# Which side chains suit a minibinder against a biotin carrier protein?

How can a small protein cover a surface of exposed hydrophobic side chains while also satisfying the polar backbone at the edges of its strands? That is the problem posed by this site on the biotin carboxyl carrier protein subunit of acetyl-CoA carboxylase from Bacteroidota, where leucines, isoleucines and tyrosines lie among charged residues.

Target sequence: MPEDAKNLDIVPDGAGKYQIIYHERSYTAELLEADYPSRQLLLRINGVAYSLHIADHYDRLVKQLGLHSGGGVKQNTIKAPMPGLVLNLMVAPGDKVQKGDGLLILEAMKMENVIKAANDGVVKTIAVQKGIAVDKGQLLLEME

Starting binder, 79 residues: SPYEEERRLLAGAIIALWIIIVEELEEEGEIEEYGGVRVINIDEEFLERSLRKVDELIAIATNERARRGARLVKRYLNQ

The binder lays its first helix across the target's strands, pairs a short strand of its own with target residues A49 to H53, and adds contacts from its other helices and loops. Every structure and binding outcome here comes from computation, with no experiment behind it. Each design makes a replacement in the binder and is compared with the current lead, initially the starting sequence.

## 1. A66N

Binder A66, in helix 3, rests against target I10. Would a colleague be justified in expecting A66N to weaken binding?

Prediction: No, binding is comparable. The asparagine keeps the I10 contact and hydrogen bonds to target D9, but binder N63 and R65 lose their links to D9. The gains and losses may cancel, and the starting sequence remains the current lead.

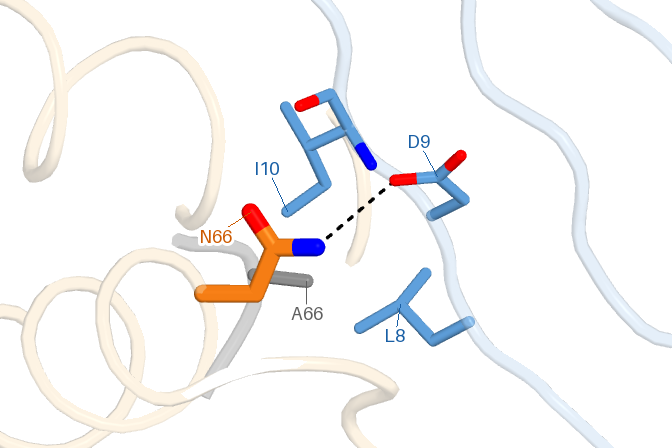
A66N is shown with the old side chain in gray, the new one in orange, and target L8, D9 and I10 in blue. Throughout, dashed lines are the polar contacts of just the one model drawn; the text counts only contacts that most of the models share.

## 2. I20M

Binder I20, in helix 1, lies against target Y22. Is it true that I20M would impair recognition?

Prediction: Not true; recognition stays steady. Methionine meets the same ring, while binder A66 loses contact with target I10. One sizeable hydrophobic side chain seems to serve about as well as the other, and the replacement is not kept.

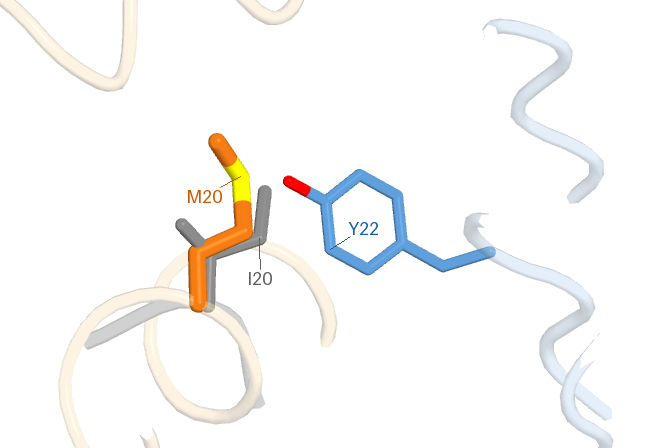
I20M is shown beside target Y22.

## 3. A11L

Binder A11, in helix 1, sets its methyl group against target Y18. Is A11L harmful or helpful?

Prediction: Very harmful, apparently. The binder can no longer be placed reliably on the target, so its new contacts are unknown. Leucine may be too large for the space between helix and target. Alanine stays.

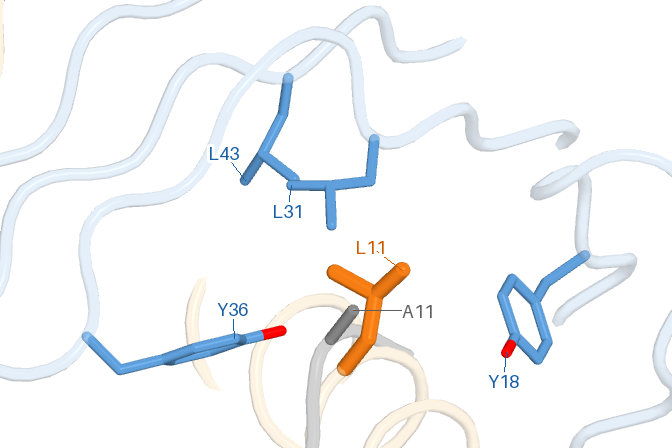
A11L is shown with target Y18, L31, Y36 and L43.

## 4. Y76F

Binder Y76, in helix 3, touches target Y36 and hydrogen bonds to its backbone, while its own backbone bonds to target R39. What is Y76F likely to do to binding?

Prediction: Likely nothing. Phenylalanine gives up the hydroxyl's hydrogen bond but nestles against target Y36, R39 and I54 and keeps the backbone bond. Binder E44 also gains a salt bridge to target R60. The hydroxyl appears dispensable, and the current lead stands.

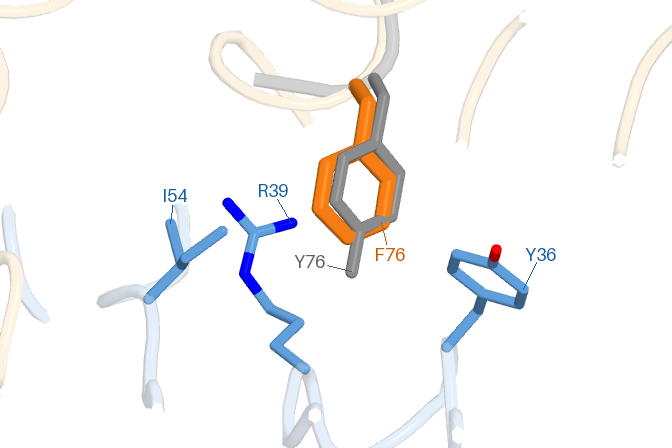
Y76F is shown among target Y36, R39 and I54.

## 5. G36V

Binder G36, in the loop before the strand, only grazes target A49 and M111. How would the affinity of a design differing only by G36V compare with that of the current lead?

Prediction: Lower affinity. No dependable bound arrangement emerges. Glycine allows backbone angles that a branched valine resists, so the loop may need that freedom, or may simply lack room. Glycine is retained.

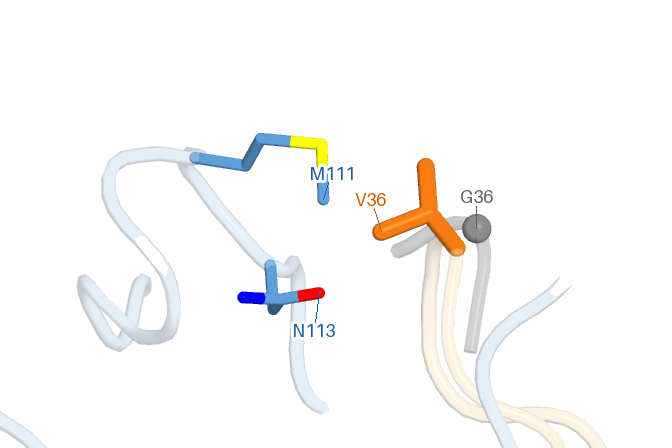
G36V is shown near target M111 and N113.

## 6. I19M

Binder I19, in helix 1, sits among target I20, Y27 and I45. Does the I19M design bind more poorly than the current lead, as a colleague might suppose?

Prediction: Yes, it binds more poorly. Its position on the target is too uncertain to assign contacts. Since methionine is also hydrophobic, the compact, branched shape of isoleucine is probably what suits this patch. The replacement is dropped.

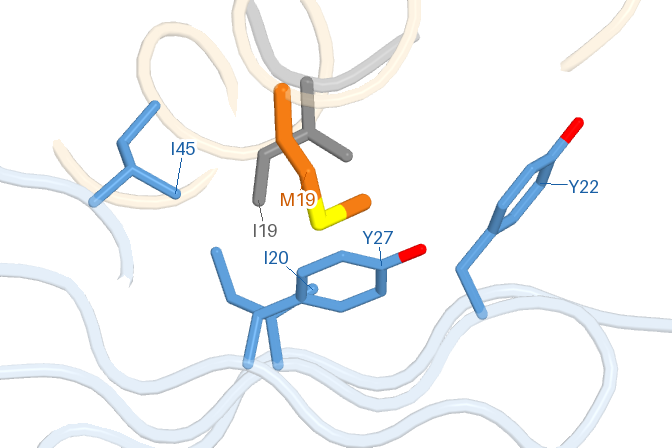
I19M is shown with target I20, Y22, Y27 and I45.

## 7. I20A

Binder I20 still leans on target Y22 from helix 1. I20A would impair recognition: true or false?

Prediction: False; recognition improves. Alanine still reaches Y22, and binder L57 in helix 2 now touches that ring too. The smaller side chain may let both helices close around it, although the binder's strand loses backbone hydrogen bonds to target H53 and a contact with L52. This design becomes the current lead.

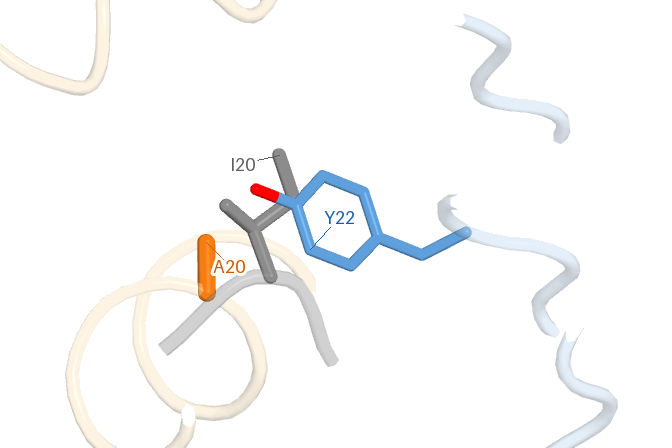
I20A is shown beside target Y22.

## 8. W18A

Binder W18, in helix 1, presses against target L43, Y50 and L52. Does W18A help or harm?

Prediction: It apparently helps a great deal. Alanine only brushes target L43 and I45, but the binder's loop gains contacts: Y34 with target P81 and M82, and V37 with target Y50. The bulky indole may have been propping the surfaces apart despite its own contacts. The current lead now carries W18A+I20A.

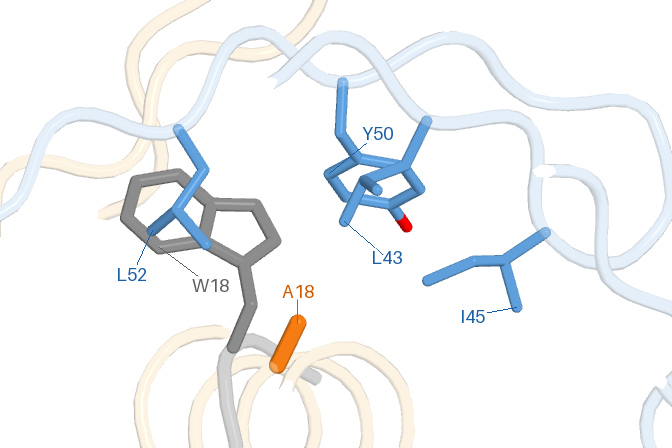
W18A is shown with target L43, I45, Y50 and L52.

## 9. V22I

Binder V22, late in helix 1, touches target Y50. What effect is V22I likely to have on binding?

Prediction: Likely none. Isoleucine meets the same tyrosine and finds no new partner, so its extra carbon seems to add little useful burial. Valine stays.

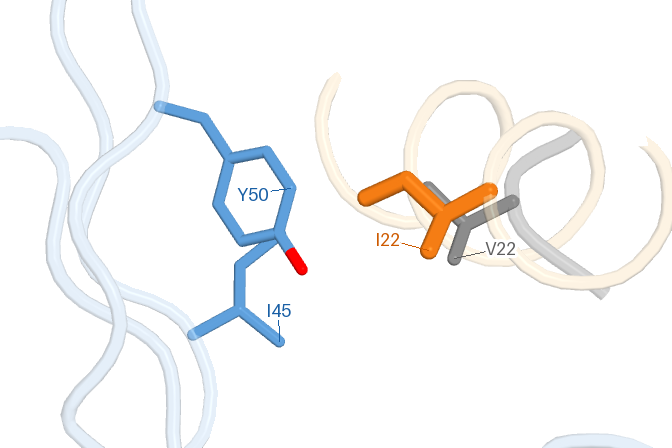
V22I is shown near target I45 and Y50.

## 10. A16L

Binder A16, midway along helix 1, contacts target I20. Imagine the current lead with A16L as its only change: how would affinity compare?

Prediction: Much lower affinity. Leucine reaches target L8, I10, I20 and Y22, but earlier in the helix binder R7 loses its packing against target Y36, as does binder R8 against target Y18. The added bulk probably levers the helix out of position, a cost that extra local contacts do not repay. Alanine is kept.

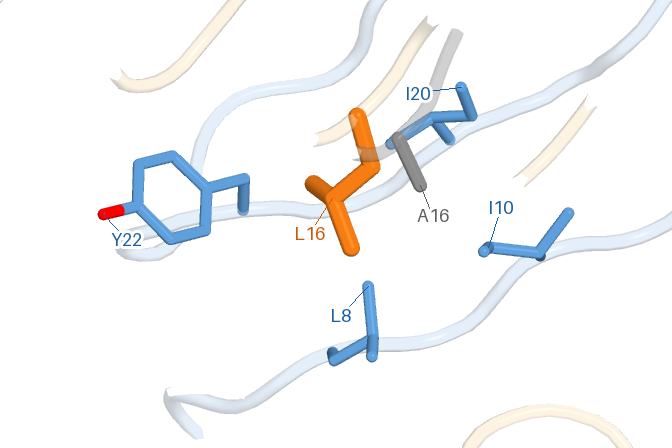
A16L is shown among target L8, I10, I20 and Y22.

## 11. G35A

Binder G35, in the loop before the strand, makes only glancing contact with target M111 and N113. Suppose a colleague thinks G35A weakens binding: is that so?

Prediction: No, binding is comparable. Alanine has no lasting contact with the target, and binder Y34 and V37 part from target M82 and M109, respectively. The loop seems to tolerate a methyl group here without benefiting, so the current lead is unchanged.

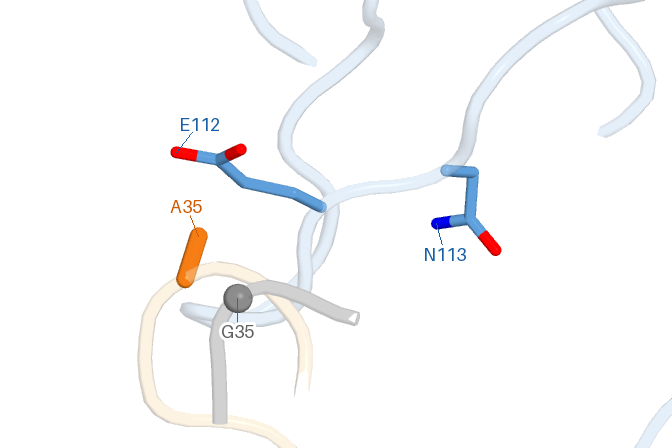
G35A is shown near target E112 and N113.

## 12. V22F

Binder V22, in helix 1, has target Y50 as its packing partner. Is it true that V22F would impair recognition?

Prediction: Not true; recognition holds steady. Phenylalanine also lies against Y50. With valine, isoleucine and phenylalanine faring alike, this position probably has spare room but little more to offer a larger side chain. The replacement is not carried forward.

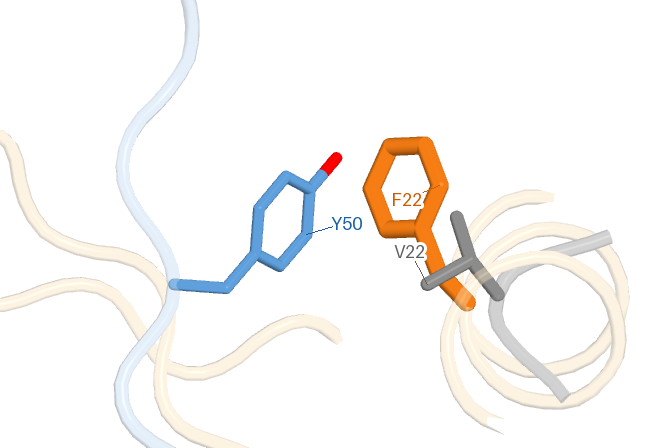
V22F is shown beside target Y50.

## 13. G12F

Binder G12, in helix 1, lies just within reach of target I10, Y18 and I20. Is G12F harmful or helpful?

Prediction: Severely harmful, apparently. The new ring contacts target I10 and Y18, and binder I14 gains target Y36. However, binder R8 loses its packing and backbone hydrogen bond with Y18, and binder R7 leaves Y36. As with A16L, bulk seems to displace the start of the helix. Glycine stays.

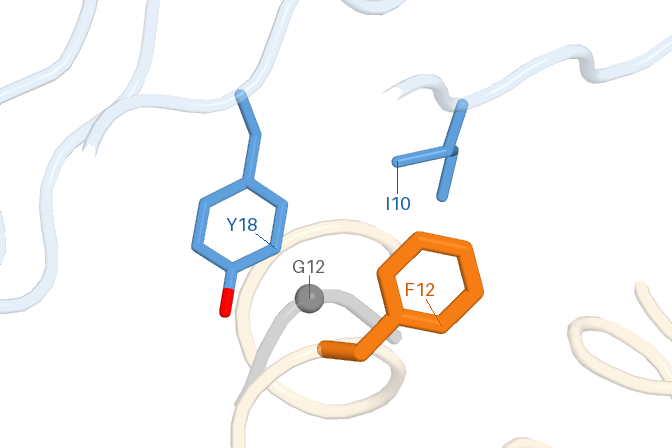
G12F is shown with target I10 and Y18.

## 14. Q79E

Q79, at the binder's C terminus, hydrogen bonds through its backbone to target R39. What is Q79E likely to do to binding?

Prediction: Likely very little. Glutamate only skims target R39, D56, H57 and R60, and binder Y34 loses target M82. No salt bridge forms despite the nearby arginines, perhaps because the chain end is mobile and exposed to water. The current lead stands.

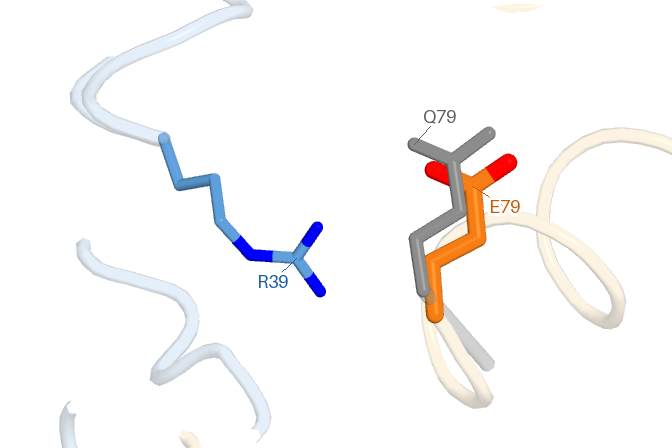
Q79E is shown beside target R39.

## 15. R52A

Binder R52, in helix 2, has no persistent contact with the target. How would affinity compare if R52A were the only difference from the current lead?

Prediction: Comparable affinity, roughly unchanged. Alanine is also out of contact, which probably explains the indifference. A salt bridge appears between binder E45 and target K63 without evident benefit, and arginine is retained.

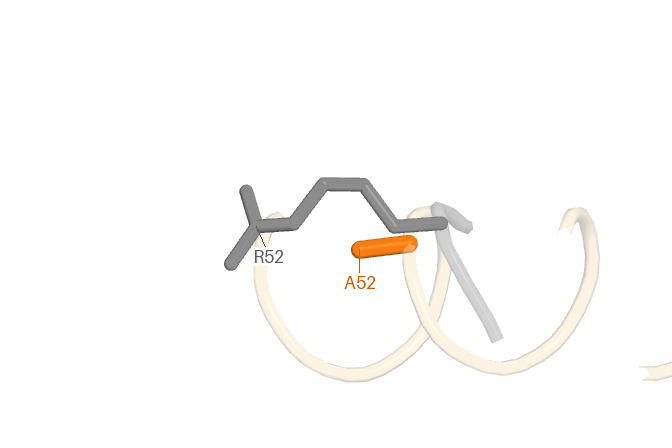
R52A is shown with no target residue close enough to be drawn.

## 16. Y76D

In the current lead, binder Y76 in helix 3 lies against target Y36, R39 and I54, with hydrogen bonds to Y36 and R39. Would a colleague be justified in expecting poorer binding from Y76D?

Prediction: Yes, far poorer. Aspartate scarcely reaches R39, and binder R7, A16 and L47 lose target Y36, I20 and R60, respectively. Since phenylalanine is tolerated here, the likely cause is exchanging a well-packed ring for a short, charged group that is costly to bury. Tyrosine stays.

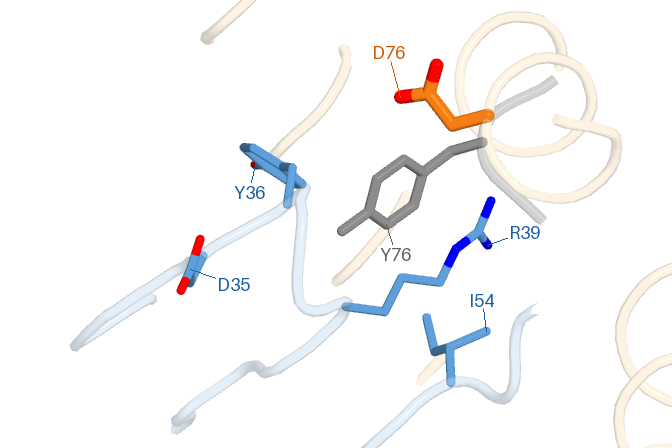
Y76D is shown with target D35, Y36, R39 and I54.

## 17. I15A

Binder I15, in helix 1, is surrounded by target Y18, I20, A29, L43 and I45. Does I15A help or harm?

Prediction: Neither, apparently. Alanine keeps only faint contact with target I20, A29, L43 and I45, while binder E45 gains a salt bridge to target K63. The contacts do not explain why losing so much packing costs so little. The replacement is not adopted.

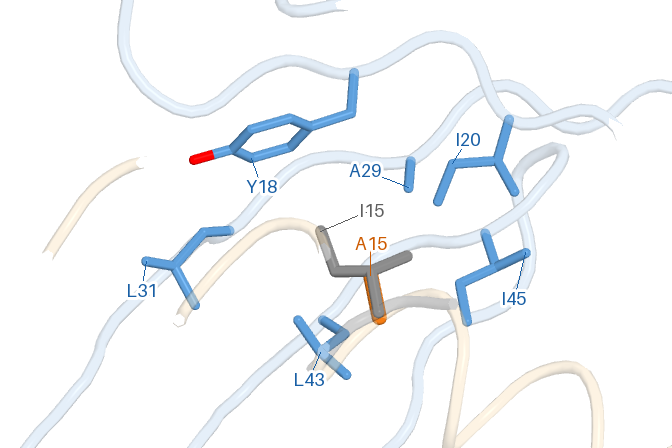
I15A is shown among target Y18, I20, A29, L31, L43 and I45.

## What does this target want from a binder?

The best design overall carries W18A+I20A. It is predicted to bind far better than the starting sequence, and its interface is modelled with confidence.

Final sequence: SPYEEERRLLAGAIIALAIAIVEELEEEGEIEEYGGVRVINIDEEFLERSLRKVDELIAIATNERARRGARLVKRYLNQ

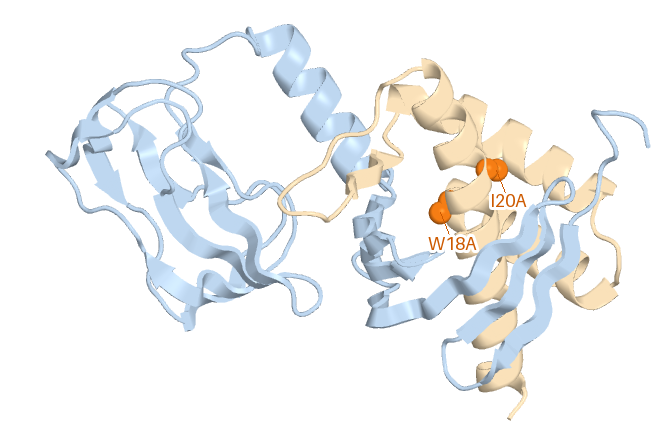
The whole final complex is shown with the target in pale blue, the binder in pale orange, and the W18A+I20A side chains as orange spheres.

The predictions favor a first helix that lies close against the target's hydrophobic strands. That means small binder residues: glycine at 12 and alanine at 11, 16, 18 and 20. Beside them, isoleucine suits position 19 better than methionine, facing target I20, Y27 and I45. Binder position 22 accepts valine, isoleucine or phenylalanine against target Y50, and position 15 accepts isoleucine or alanine.

Beyond that helix, the predictions favor an aromatic ring at binder position 76, with or without a hydroxyl, and glycine over valine at 36. In the final model, binder R38, I40 and I42 pair their backbones with the target strand from A49 to A55, including H53, and binder I60 and T62 pair with target L8. Binder Y34 and V37 cover the patch around target M82. These contacts appear to anchor the complex, though no replacement tests them directly.

The changes to avoid, according to the predictions, are added bulk at binder positions 11, 12 and 16, tryptophan at 18, and aspartate at 76. A side chain that touches more of this target can still lower predicted affinity, apparently by keeping the rest of the binder from settling into place.